Q: What chemical problem does this site pose for a binder?

A: The target, a DUF4649 domain-containing protein from Lactococcus, presents acidic and polar loops beside aromatic side chains on a helix. A binder has to cover greasy surface while giving partners to the polar groups it takes out of water.

Q: Here is the target, possibly one domain of the full protein: MKITFKTLDGRTLNKEFIDANDFIRQQNLEIPAIDDSAKVVEVLIDEKSYDFTGNIADLYFKLNK

And here is the starting minibinder, 88 residues long: QSSSYSFQAKARAIMREFMERTKGLGLDDYIKEIESTISELKDLEKVLEENASEYSPVEFEAYKSVAKAYISFFEELLEEAKEKKKSQ

The two are predicted to dock like this:
Amino acid sequence: MKITFKTLDGRTLNKEFIDANDFIRQQNLEIPAIDDSAKVVEVLIDEKSYDFTGNIADLYFKLNK
Amino acid sequence: QSSSYSFQAKARAIMREFMERTKGLGLDDYIKEIESTISELKDLEKVLEENASEYSPVEFEAYKSVAKAYISFFEELLEEAKEKKKSQ
Repeated sequence: MKITFKTLDGRTLNKEFIDANDFIRQQNLEIPAIDDSAKVVEVLIDEKSYDFTGNIADLYFKLNK
Repeated sequence: QSSSYSFQAKARAIMREFMERTKGLGLDDYIKEIESTISELKDLEKVLEENASEYSPVEFEAYKSVAKAYISFFEELLEEAKEKKKSQ
């Protein structure tokens, strides 16, 4: 899983996770892998585009059912 | 932003405490915990709004969107739990 996101200061960054569960686990840490406020630019799951619009908090709640 | 007292850190702490407090609860107590959590998140949103001058417009809007994401999730969770209670 690869997430491309834009920080509040306007930088576009990406981060890789083993899968969606790994992303959820790292967001549940005391210091999350990606700030909730960052804007999602692109999500790849198994190298395929995952249709999503919103911030990282929105993505977390969508995937953490 | 990375500080333990930042808005985002407070929102995540509320979520973590909810997960811990709801382990093994019955449906009625679970509903009450969801309602309490929504109240805490709305209070946090109110504090954000009361301190709006401490943020740039971009930061303020981003944090408002995060607060709404949390509140929306718990409001949906509450609706689902109440529907489950109706079927008992």

How are mutations to the binder judged?

A: Each round is compared with the working design, the best so far. Every gain, loss or tie is a computed estimate, and the structures too are modelled rather than measured.

Q: What does Gln8→Asn/Arg12→Gln/Tyr70→Trp do?

A: It ranks far lower. In the starting binder, Gln8 on helix 1 hydrogen-bonds to the backbone of target Asp36 and Ser37 and to the Ser37 side chain. Binder Arg12 forms a salt bridge with that aspartate, and Tyr70, on helix 3, hydrogen-bonds to it. The variant cannot be placed reliably. Shorter side chains and a missing hydroxyl may dismantle this network.

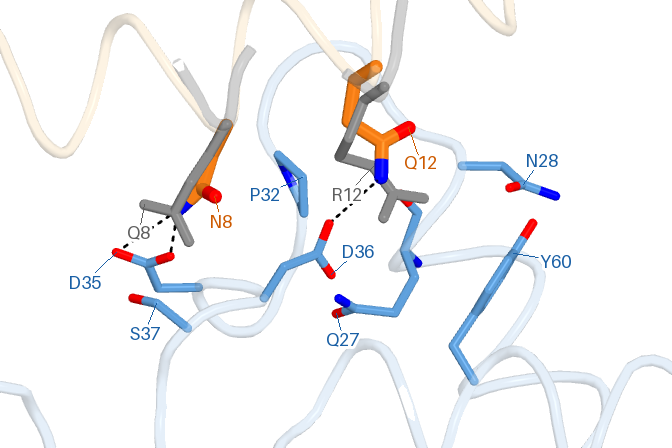
Arg12→Gln and Gln8→Asn, with old side chains gray, new ones orange, and target residues including Gln27, Asp36 and Ser37 blue. Here and below, any dashes link polar atoms that lie close in one sampled model; the description keeps to bonds found in a majority of the models.

Q: And Gln8→Asn/Arg12→Met/Tyr70→Arg, at the same positions?

A: Predicted affinity is far lower, with no dependable docking. Methionine cannot form the salt bridge, and arginine lacks the ring that binder Tyr70 rests against target Phe61. Either loss could matter, as could shortening Gln8.

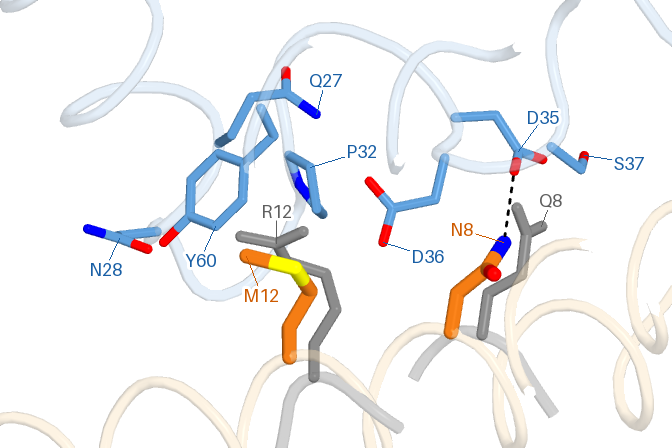
Arg12→Met and Gln8→Asn beside target Gln27, Pro32, Asp36 and Ser37.

Q: How does Thr22→Val/Val58→Glu fare?

A: It ranks about the same and is not kept. Binder position 22, on helix 1, has no lasting target contact with either side chain, and position 58, on helix 3, only grazes target Leu8. Binder Ala62 now settles against that leucine, without evident benefit.

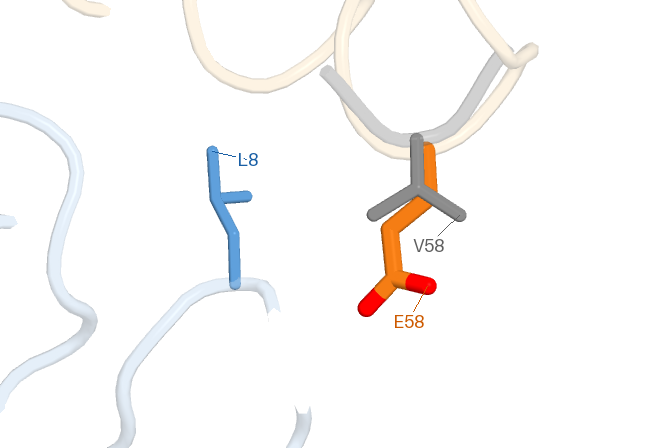
Val58→Glu with target Leu8.

Q: What about Met15→Leu/Val58→Tyr/Phe73→Leu?

A: The modelled interaction gets much weaker, and the binder's position becomes uncertain. Its Met15 and Phe73 originally meet target Phe61 from separate helices. Leucine is also hydrophobic, so reach and shape may be at fault, though the added tyrosine cannot be excluded.

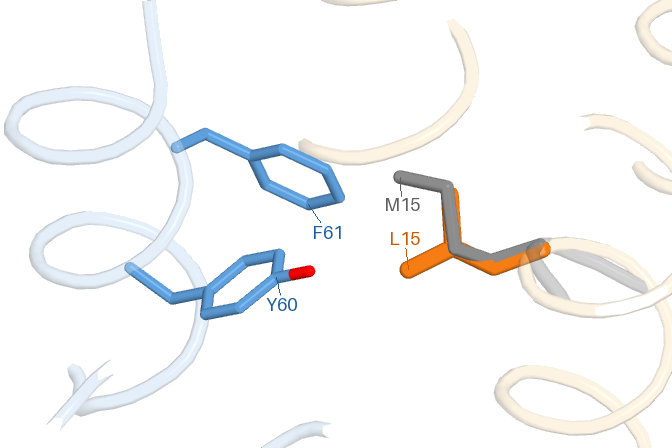
Met15→Leu, laid onto the earlier design's pose, with target Tyr60 and Phe61.

Q: What comes of Ala62→Val/Tyr63→Met/Ala69→Val, all on helix 3?

A: This is predicted to impair binding severely, leaving no trustworthy complex. Beforehand, binder Tyr63 lies against target Leu8 and Ser37, which binder Ala62 also skims, and binder Ala69 meets target Ala57. Branched valines may crowd these close approaches, while methionine gives up a flat packing surface.

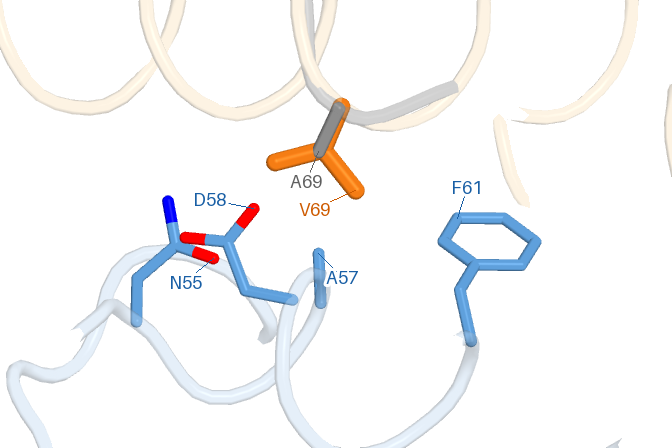
Ala69→Val, laid onto the earlier design's pose, with target Asn55, Ala57, Asp58 and Phe61.

Q: What happens with Gln8→His/Met19→His?

A: It ranks far lower. Binder His8 touches target Asp36 but makes none of glutamine's hydrogen bonds, and position 19 loses its faint contact with target Asn28 and Tyr60. Binder Glu59 and Ala62 gain packing against target Leu8, which apparently cannot make up for the lost bonds.

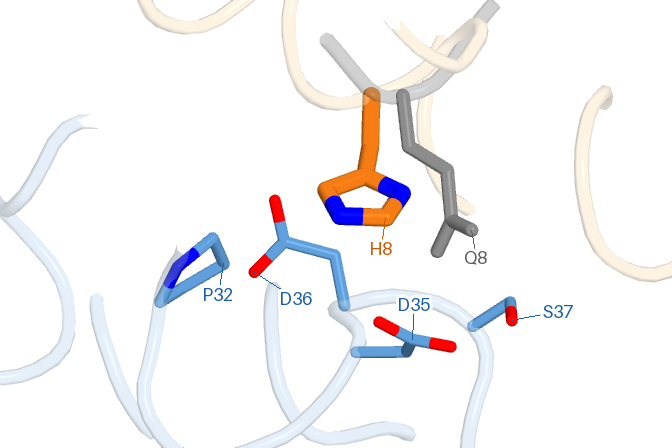
Gln8→His with target Pro32, Asp35, Asp36 and Ser37.

Q: And Met15→Arg/Val47→Ser?

A: Predicted affinity is higher, and this becomes the working design. Binder Arg15 keeps methionine's contact with target Phe61, adds target Tyr60, and hydrogen-bonds to the backbone of target Gln27. Arginine suits such a spot because its long stem can lie along rings while its tip donates hydrogen bonds. Elsewhere, binder Tyr70 gains contact with target Ala57, while binder Arg12 loses its own bond to Gln27 and its salt bridge. Position 47, on helix 2, stays off the target, so Arg15 is the likelier cause, though it is not tested alone.

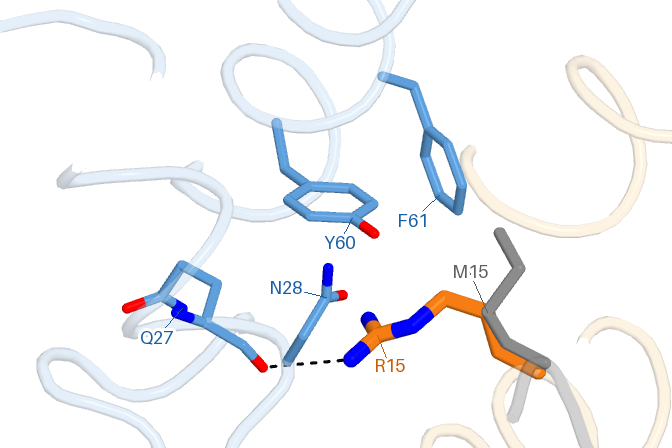
Met15→Arg with target Gln27, Asn28, Tyr60 and Phe61.

Q: Where does Arg15→Ser/Tyr70→Ala/Phe73→His rank?

A: Far below the working design, with no reliable placement. All three original side chains touch target Phe61. Serine and alanine are probably too short to cover that ring or preserve the hydrogen bonds to target Gln27 and Asp36.

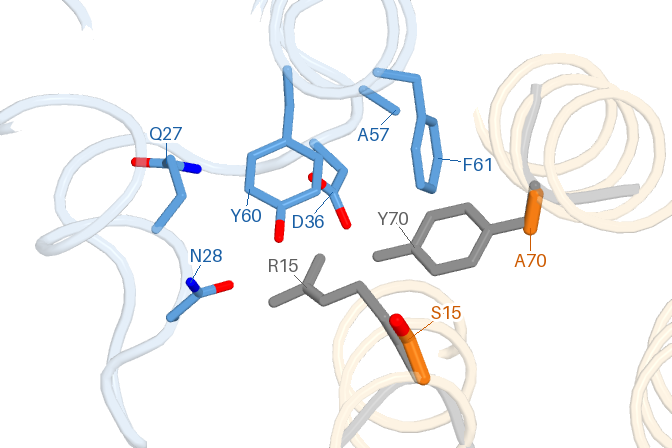
Arg15→Ser and Tyr70→Ala, laid onto the earlier design's pose, with target Gln27, Asp36, Tyr60 and Phe61.

Q: What does Arg12→Met/Glu59→Met/Tyr70→Ile do?

A: Predicted affinity is much lower, and no convincing complex emerges. In the working design, binder Arg12 leans on target Pro32, while binder Glu59 hardly reaches target Leu8. Isoleucine cannot reproduce Tyr70's hydrogen bond to target Asp36. Each replacement of that tyrosine accompanies a large drop, which suggests it matters, although other mutations always come with it.

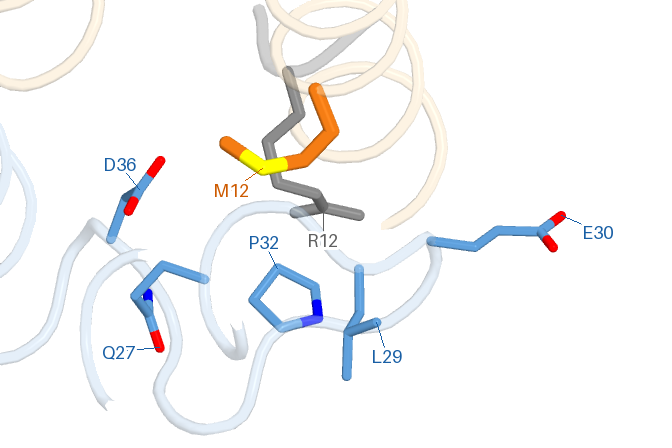
Arg12→Met with target Gln27, Glu30, Pro32 and Asp36.

Q: How about Gln8→Tyr/Ala62→Asp?

A: The pair is predicted to impair binding greatly, and the new contacts cannot be assigned. Tyrosine may be too bulky for glutamine's place against the target loop, and aspartate would put a charge near the greasy target Leu8.

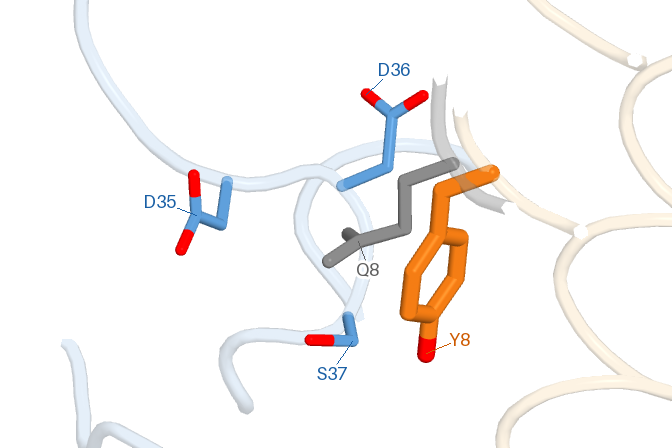
Gln8→Tyr with target Asp35, Asp36 and Ser37.

Q: And Ala62→Gly/Tyr63→Phe?

A: The modelled interaction is essentially unchanged, so the working design stays. Binder Phe63 covers target Leu8 and Ser37 as tyrosine does, Gly62 still only brushes them, and binder Val58 gains packing against the leucine. The hydroxyl at position 63 seems dispensable when the ring remains.

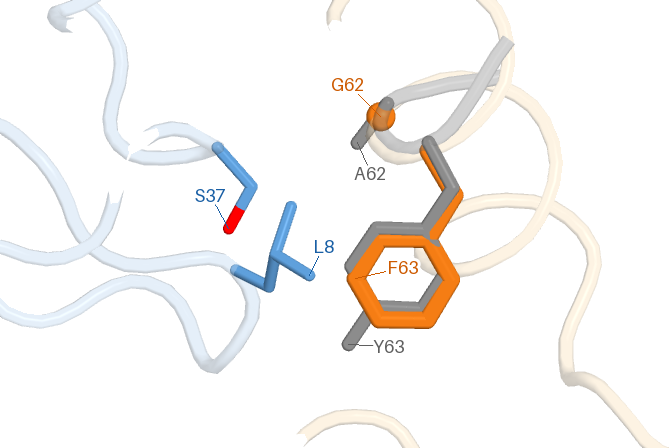
Tyr63→Phe and Ala62→Gly with target Leu8 and Ser37.

Q: What follows from Glu59→Asn/Ser65→Val/Phe73→Lys?

A: It ranks far lower, without a credible binding orientation. Binder Glu59 and Ser65 make only glancing contacts, with target Leu8 and Asn55 respectively, whereas binder Phe73 sits against target Phe61 and Lys65. Trading that ring for a positive charge near a target lysine is a plausible cause.

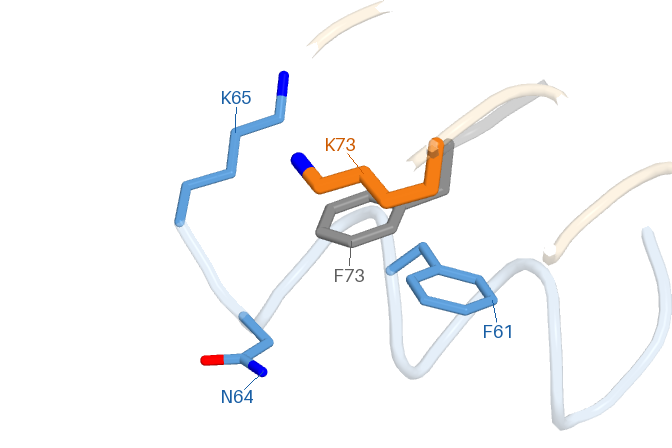
Phe73→Lys with target Phe61, Asn64 and Lys65.

Q: How does Ser3→Pro/Gln8→Glu compare?

A: Predicted affinity is about level, and neither mutation is kept. Position 3, at the start of helix 1, stays clear of the target. Binder Glu8 brings negative charge close to target Asp35 and Asp36, yet retains the hydrogen bonds to Ser37 and the loop backbone. Glutamate shares glutamine's length and also accepts hydrogen bonds, so that geometry seems to count for more than charge here.

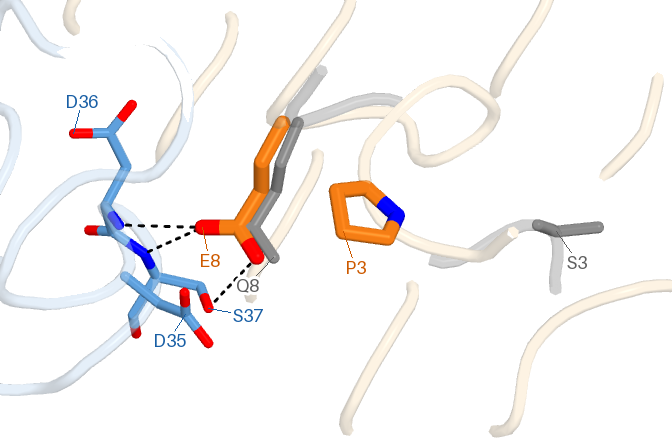
Gln8→Glu and Ser3→Pro with target Asp35, Asp36 and Ser37.

Q: What about Tyr30→Glu/Phe73→His/Glu76→Ser?

A: The ranking hardly moves, and the working design stands. Binder His73 keeps a ring against target Phe61 but loses contact with target Lys65, and Ser76 gives up a salt bridge to that lysine. Binder position 30, on helix 2, is outside the interface. The lysine contacts therefore look expendable.

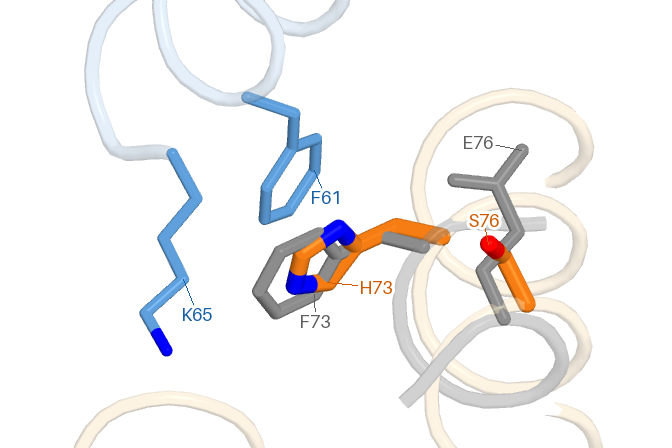
Phe73→His and Glu76→Ser with target Phe61 and Lys65.

Q: And Met19→Gln/Glu45→Arg/Phe73→His?

A: This is predicted to improve binding, and all three mutations enter the working design. Binder His73 again meets target Phe61. Binder Gln19 lightly touches target Tyr60 and Asn64, as methionine does, but no longer Asn28, and position 45 on helix 2 has no persistent contact. A polar residue may suit the rim, and added positive charge may suit an acidic target, but the contacts do not clearly explain the gain.

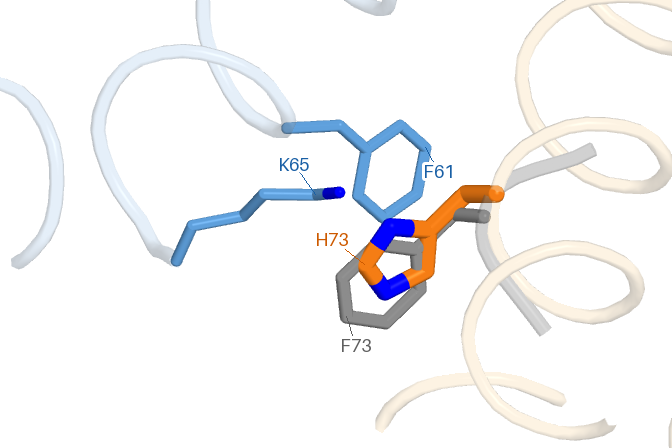
Phe73→His with target Phe61 and Lys65.

Q: What does Gln8→Ala/Glu17→Arg/Lys82→Arg do?

A: The modelled interaction gets weaker, so the set is dropped. Alanine loses all of Gln8's contacts with target Asp35, Asp36 and Ser37. That is the likely reason, since binder positions 17 and 82 do not engage the target before or after. A new hydrogen bond from binder Arg12 to the backbone of target Leu29 seems insufficient to compensate.

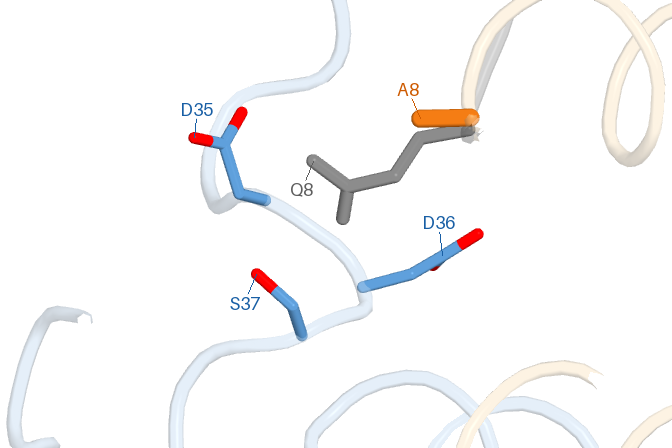
Gln8→Ala with target Asp35, Asp36 and Ser37.

Q: How does Glu17→Arg/Phe74→Tyr/Glu76→Ser fare?

A: It ranks higher and becomes the working design. Binder Arg17 stays off the target, while Tyr74 on helix 3 just reaches target Phe61. Ser76 trades the salt bridge with target Lys65 for a slight touch, and binder Arg15 loses a hydrogen bond to target Asn28. These contacts do not account for the improvement. Removing negative charges might help against an acidic site, but no mutation is isolated.

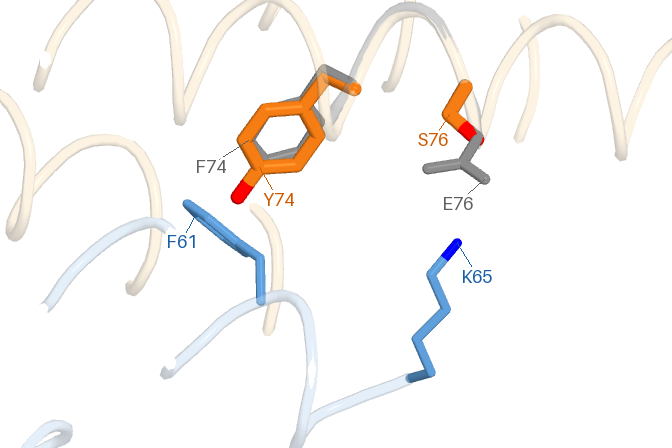
Glu76→Ser and Phe74→Tyr with target Phe61 and Lys65.

Q: Which design is best overall?

A: The one from that round, with this sequence: QSSSYSFQAKARAIRRRFQERTKGLGLDDYIKEIESTISELKDLRKSLEENASEYSPVEFEAYKSVAKAYISHYESLLEEAKEKKKSQ

It carries Met15→Arg/Glu17→Arg/Met19→Gln/Glu45→Arg/Val47→Ser/Phe73→His/Phe74→Tyr/Glu76→Ser and ranks far higher than the start. In its confidently predicted interface, binder Gln19 hydrogen-bonds to target Tyr60, and binder Arg12 to the backbone of target Glu30.

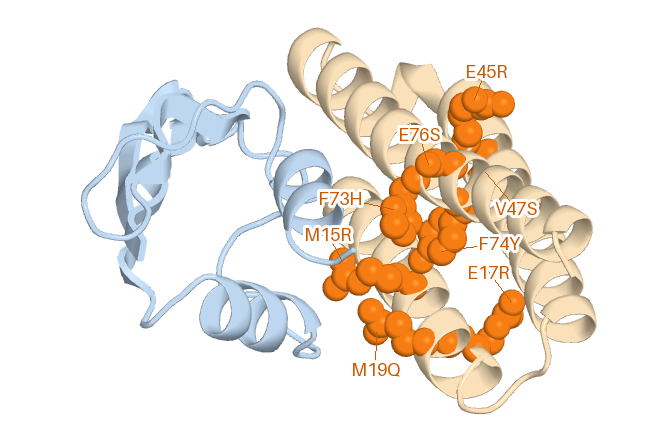
The final complex, with the target pale blue, the binder pale orange, and side chains that differ from the start as orange spheres.

Q: So what does this target want from a binder?

A: The predictions favor hydrogen bonds to the target's Asp36 and Ser37, combined with close packing around its Phe61. On binder helix 1, that means a hydrogen-bond acceptor of glutamine's length at position 8, Arg12 against target Pro32, and Arg15 spanning the aromatic patch and the target backbone. On helix 3, they favor Tyr70 linking the loop and the patch, a ring at 63 (tyrosine or phenylalanine), another at 73 (phenylalanine or histidine), and compact Val66 and Ala69. A less negative surface may also help.

They disfavor shorter or ring-bearing residues at 8, replacing Tyr70, leucine or serine at 15, leucine or lysine at 73, and larger residues at 62 and 69. Because these mutations come in combinations, each individual warning is an inference.